Biochemist: An arginine on a loop of the target touches all three helices of our starting minibinder. The target is AmpD, a 1,6-anhydro-N-acetylmuramyl-L-alanine amidase from Gammaproteobacteria, and the binder has 66 residues.

Target sequence: MDIENHLLTNSKFLKSPNFSERKDSIDLIIIHCISLPEGSYANNNVADFFLNKLNFNEHVSFESLRNIKVSAHLFIDRSGEVIQFVPFDKCAWHAGKSEFMGKKNCNDFSIGIELEGTVNQEYEDIQYRKLKEIVDLLIKQYEIKHVVGHKDVAPNRKLDPGTKFDWGKILSS

Starting binder: METVREEFLRMFREYAEADAHPDANPDRDPVELRRQVLAFIDREATPAEKEEFRRLVGLHFRGAFF

How do they fit together?

Structural biologist: Nothing here is measured in a lab: the structures are computed, and each effect reflects how a prediction model rates the interface. That arginine is the target's R157. The binder's helix 1 also runs along target E63, S64, N67 and I68, helix 3 meets target E38 and V60, and a short tail reaches target L36 and V70. Each trial modifies the best design so far, the template.

Biochemist: The first trial combines R13Y, V31A and L59E, one replacement per helix. What happens?

Structural biologist: Predicted affinity falls. Binder R13 forms a salt bridge with target E63, which tyrosine cannot make, while V31 only grazes target N156 and R157. L59 rests against target E38, where glutamate might be repelled. The variant has no reliable pose, and the blame cannot be divided.

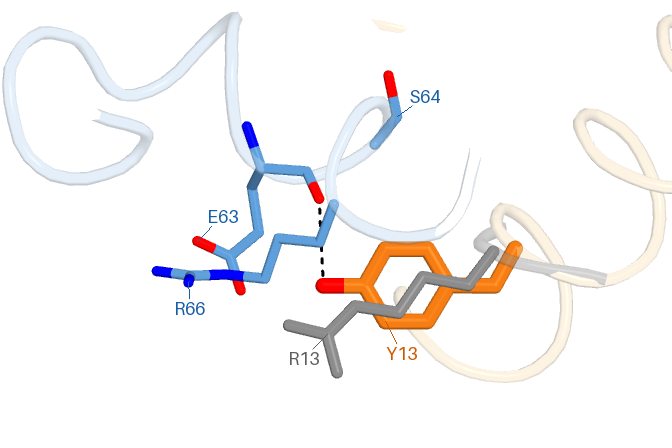
R13Y beside target E63, S64 and R66, with the old side chain gray, the new one orange and target residues blue. Throughout, dashed lines are the polar contacts of just the one model drawn; the text goes by what most predictions agree on, which may be fewer bonds.

Biochemist: What about L56F and R62L in helix 3, with F65I in the tail?

Structural biologist: That is a far poorer predicted binder. In the template, L56 touches target V60, R62 pairs with target E38, and F65 lies against target I34, L36 and F49. Losing the charge pair may matter, but three things change together and the new placement is uncertain.

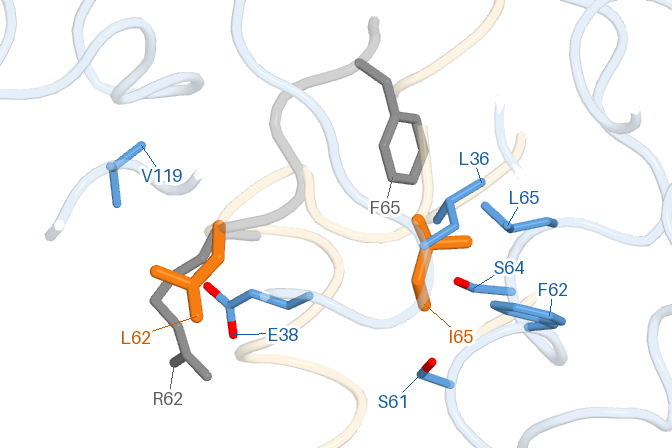
F65I and R62L, with the variant laid onto the template's pose, near target L36, E38, S64, L65 and V119.

Biochemist: And D19S alone, in helix 1?

Structural biologist: It is expected to hurt. Binder D19 forms salt bridges with target R157 and K158, plus a backbone hydrogen bond to R157. The model cannot place the variant reliably, but a neutral serine presumably leaves those positive charges without their partner.

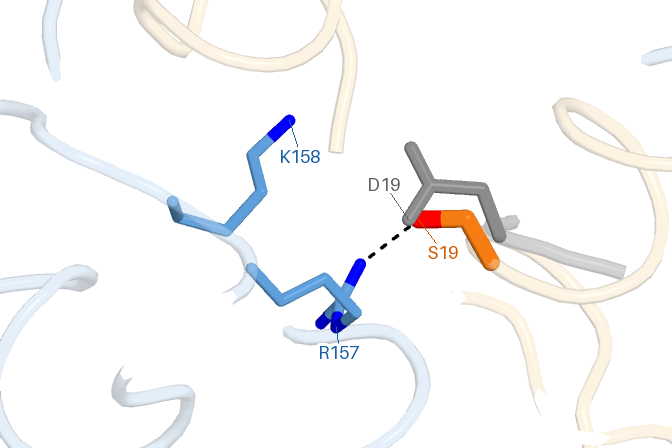
D19S with target R157 and K158.

Biochemist: How does F61G in helix 3 fare?

Structural biologist: It lowers predicted affinity. The binder's ring lies against target R157 and L159. Glycine offers no side chain to cover them and may also loosen the helix, though there is no dependable structure to check this against.

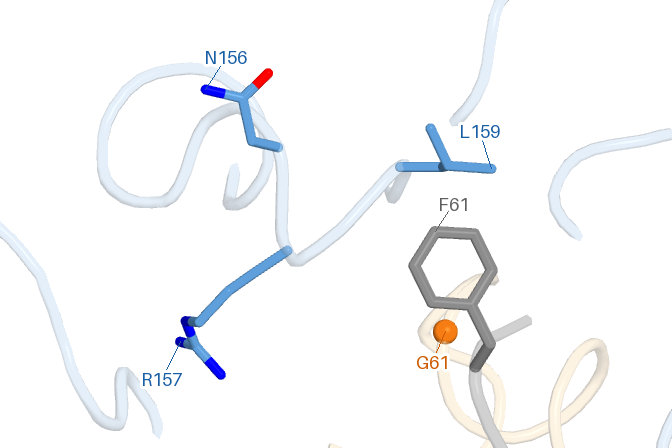
F61G beside target N156, R157 and L159.

Biochemist: What does P30Y do in helix 2?

Structural biologist: It makes a poorer predicted binder. Binder P30 is another residue resting on target R157. Tyrosine may be too bulky for the space a compact proline fills, but its own contacts are unresolved.

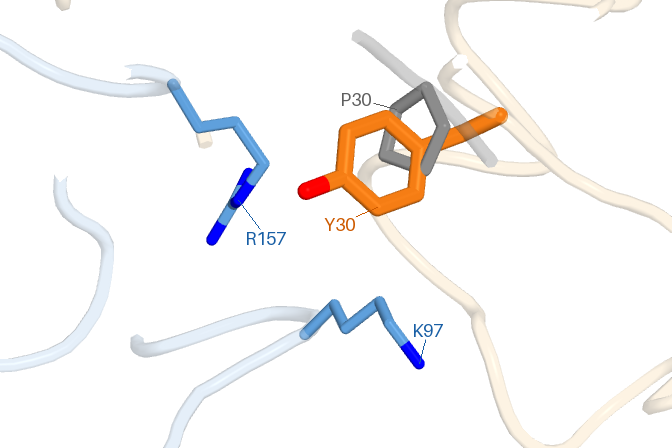
P30Y near target K97 and R157.

Biochemist: Suppose E17I and D19F in helix 1 come with A64P in the tail?

Structural biologist: Predicted affinity falls sharply. Nonpolar side chains cannot reproduce E17's hydrogen bond to target N67 or D19's salt bridges. Binder A64 only brushes target C33, H150, K158 and D160, though proline could constrain the tail. No trustworthy pose emerges, and any of the three could be responsible.

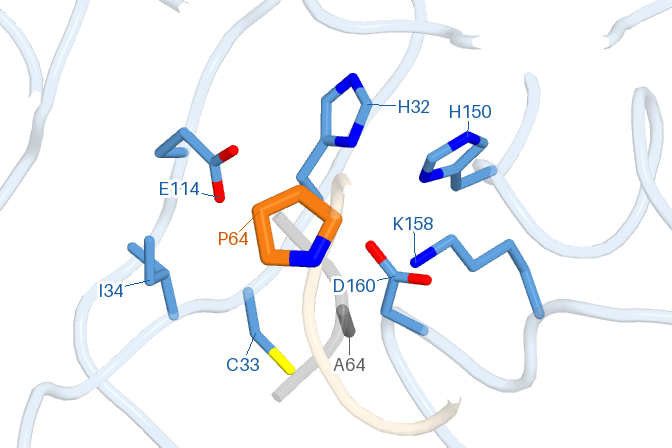
A64P among target H32, C33, I34, E114, H150, K158 and D160.

Biochemist: And F65V in the tail?

Structural biologist: This is a far better predicted binder, and it becomes the template. Where phenylalanine touches target I34, L36 and F49, valine touches target L36 and L65. New backbone hydrogen bonds appear nearby, from binder H60, F61 and A64 to target K158, L159 and S35, respectively. Meanwhile, binder R13 loses its salt bridge to target E63 and its closeness to the like-charged target R66, and binder R62 stops packing against target E38 while keeping their salt bridge. My inference is that the smaller side chain lets the surrounding backbone settle against the target.

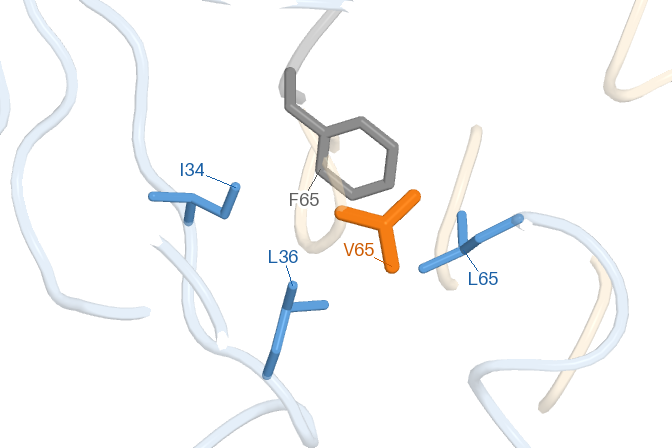
F65V, with the old binder laid onto the new pose, beside target I34, L36 and L65.

Biochemist: On that template, what comes of D19W, P30Q and L59T?

Structural biologist: Together they are expected to hurt badly. Binder D19 pairs with target R157 and K158, P30 touches target K97 and R157, and L59 touches target E38 and S61. Disturbing two partners of R157 is a plausible cause, but the pose is uncertain and no replacement is isolated.

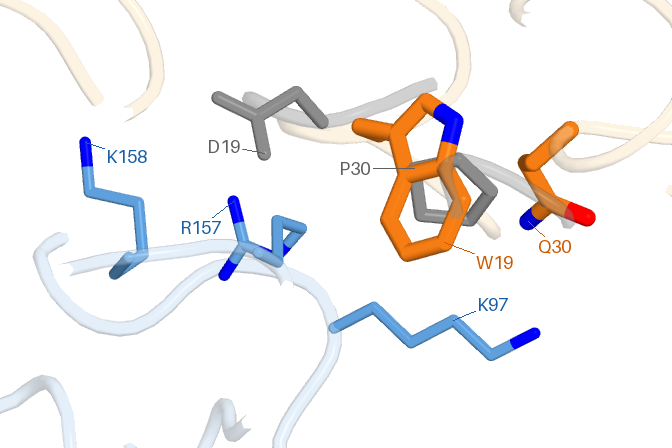
D19W and P30Q with target K97, R157 and K158.

Biochemist: What about R62K in helix 3?

Structural biologist: Predicted affinity falls. Like arginine, lysine pairs with target E38 and touches target V119, and it adds a backbone hydrogen bond with target D160. Elsewhere, binder R13 returns to target E63 and R66, F66 gains target H94, and L59 loses target S61. These contacts do not readily explain the decline.

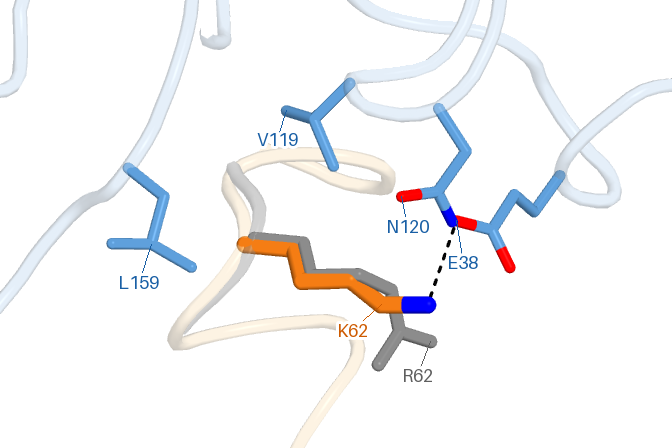
R62K near target E38, V119, N120 and L159.

Biochemist: And H21Y, in the loop after helix 1?

Structural biologist: The variant is a poorer predicted binder. Tyrosine keeps histidine's contact with target I68 and its hydrogen bond to the backbone of target K69, but no longer packs against K69. Binder D19 gains packing with target R157. Perhaps the smaller ring simply fits this loop better.

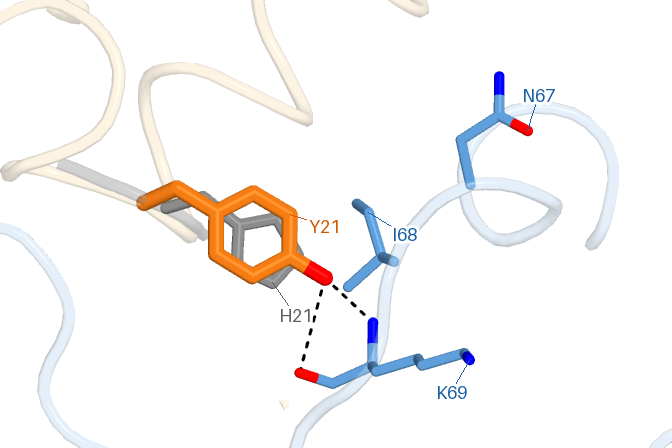
H21Y beside target N67, I68 and K69.

Biochemist: What does F66N do at the tip of the tail?

Structural biologist: Predicted affinity drops steeply. Binder F66 rests against target V70, and a small polar amide is probably a poor match for that nonpolar neighbour. Where the asparagine would sit is unclear.

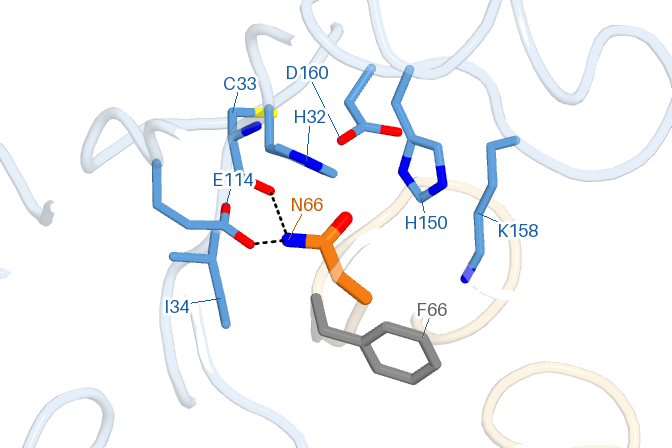
F66N among target H32, C33, I34, E114, H150, K158 and D160.

Biochemist: How about L56N in helix 3?

Structural biologist: That replacement is expected to hurt. Leucine sits against target S61, whereas asparagine hardly reaches it. The likely cost is the loss of nonpolar packing against this target helix.

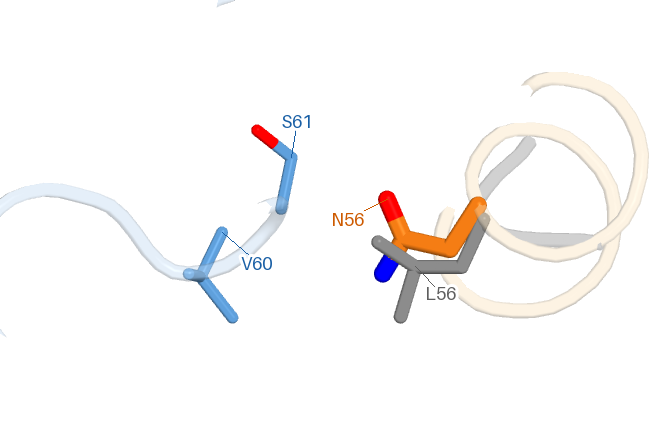
L56N with target V60 and S61.

Biochemist: And V65M in the tail?

Structural biologist: It gives a far poorer predicted binder. Methionine keeps valine's contacts with target L36 and L65 and also reaches target I34, as phenylalanine does. The backbone hydrogen bonds from binder H60 and F61 to target K158 and L159 vanish, although binder F66 gains one to K158 and R13 returns to target E63 and R66. This partly reverses the F65V changes, suggesting that a long side chain here props helix 3 out of position.

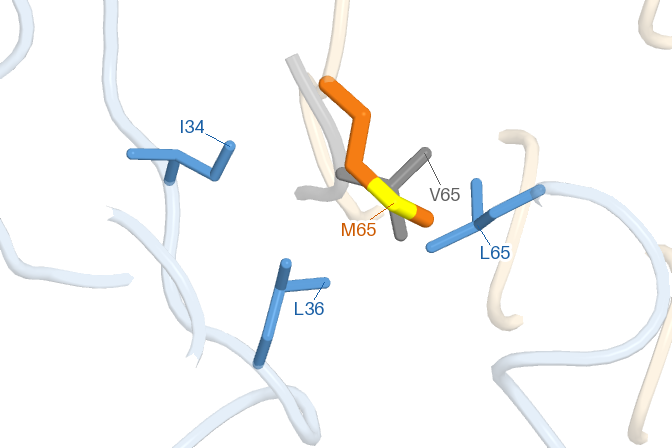
V65M beside target I34, L36 and L65.

Biochemist: What happens with D19M, F61R and F66A together?

Structural biologist: Predicted affinity falls a long way. The binder gives up the charge facing target R157 and K158, the ring lying on target N156, R157 and L159, and the ring touching target V70. The new arginine might also repel R157. With no reliable pose, I cannot weigh these against each other.

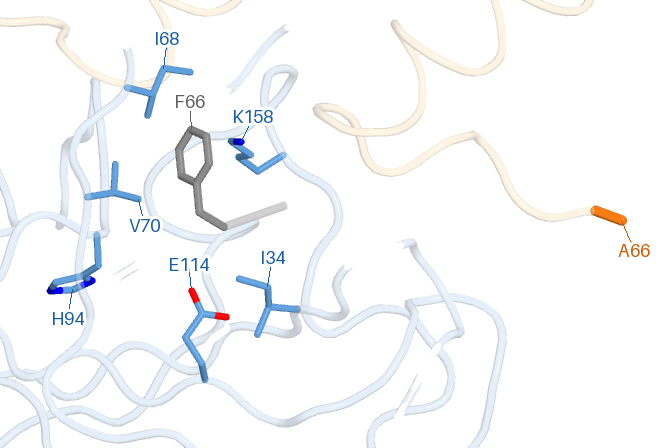
F66A, with the variant laid onto the template's pose, near target I34, I68, V70, H94, E114 and K158.

Biochemist: What about F12L in helix 1?

Structural biologist: Predicted affinity rises, so L12 joins V65 in the template. Both phenylalanine and leucine rest on target S64, and binder H21 loses its contact with target I68. The contacts leave this gain unexplained.

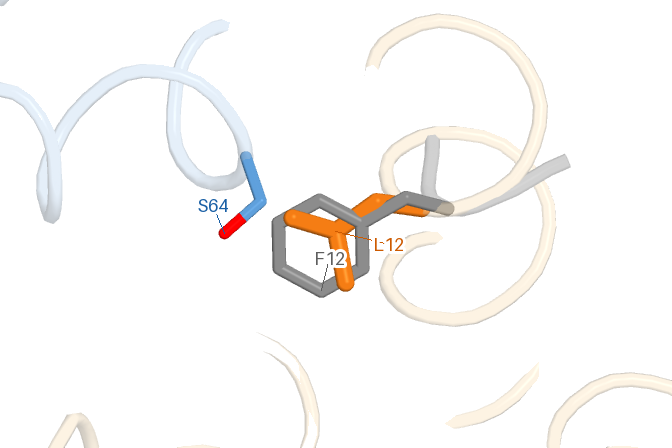
F12L beside target S64.

Biochemist: And L9F in helix 1, with L59T in helix 3 and F66M in the tail?

Structural biologist: The combination is expected to help, and all three enter the template. Binder L9 only skims target E63, while F9 packs against target V60 and E63. T59 keeps leucine's contact with target E38 but loses target S61. Where F66 packs only against target V70, M66 reaches target F50, V70, S71, H94 and E114 and makes a backbone hydrogen bond to target K158. A flexible chain may follow that pocket better than a rigid ring, but no replacement can take the credit alone.

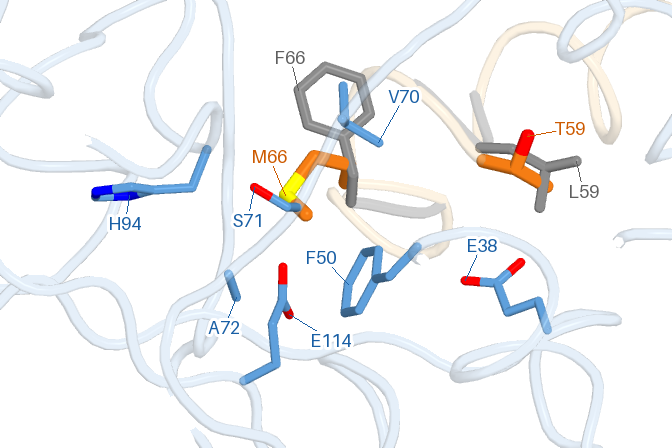
F66M and L59T with target E38, F50, V70, S71, A72, H94 and E114.

Biochemist: How does D19P in helix 1 fare?

Structural biologist: It is a far poorer predicted binder, so the template stands. Proline cannot make aspartate's salt bridges to target R157 and K158, and it may distort the helix where the backbone hydrogen bond to R157 forms. The pose is uncertain, but every variant lacking D19 fares worse, consistent with a need for its charge.

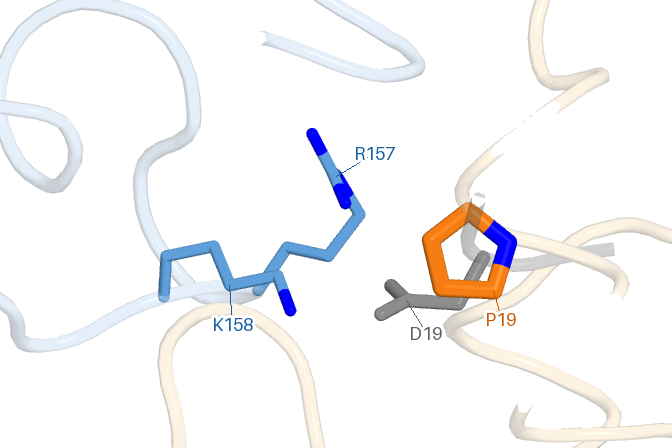
D19P, with the variant laid onto the template's pose, beside target R157 and K158.

Biochemist: Which design is best overall?

Structural biologist: The one carrying L9F, F12L, L59T, F65V and F66M. It is a far better predicted binder than the start, with a confidently modelled interface.

Its sequence: METVREEFFRMLREYAEADAHPDANPDRDPVELRRQVLAFIDREATPAEKEEFRRLVGTHFRGAVM

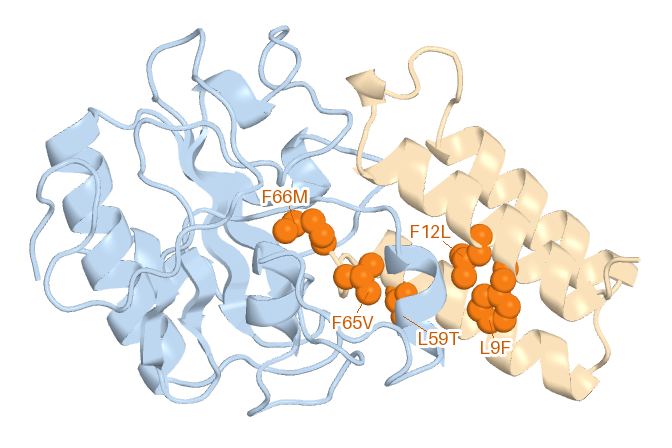
The whole final complex, with the target pale blue, the binder pale orange and side chains that differ from the start as orange spheres.

Biochemist: So what does this target want from a binder?

Structural biologist: Around the target's loop from R157 to L159, the predictions favor an acidic D19, a compact P30 and an aromatic F61. In the binder's tail, they favor a small nonpolar V65 against target L36 and L65, apparently leaving room for backbone hydrogen bonds nearby, followed by a sizeable nonpolar residue at 66 facing target V70. Methionine fills that role in the best design, in company with F9 and T59. Elsewhere on the binder, they prefer leucine at 12 and 56 along the target helix bearing S61 and S64, histidine at 21 beside target K69, and arginine at 62 opposite target E38.

They argue most strongly against proline at binder position 19, a long or bulky side chain at 65 and a small polar one at 66. They also disfavor removing the charge at 19, stripping the side chain from 61, or putting tyrosine at 21 or 30, asparagine at 56, or even the similarly charged lysine at 62.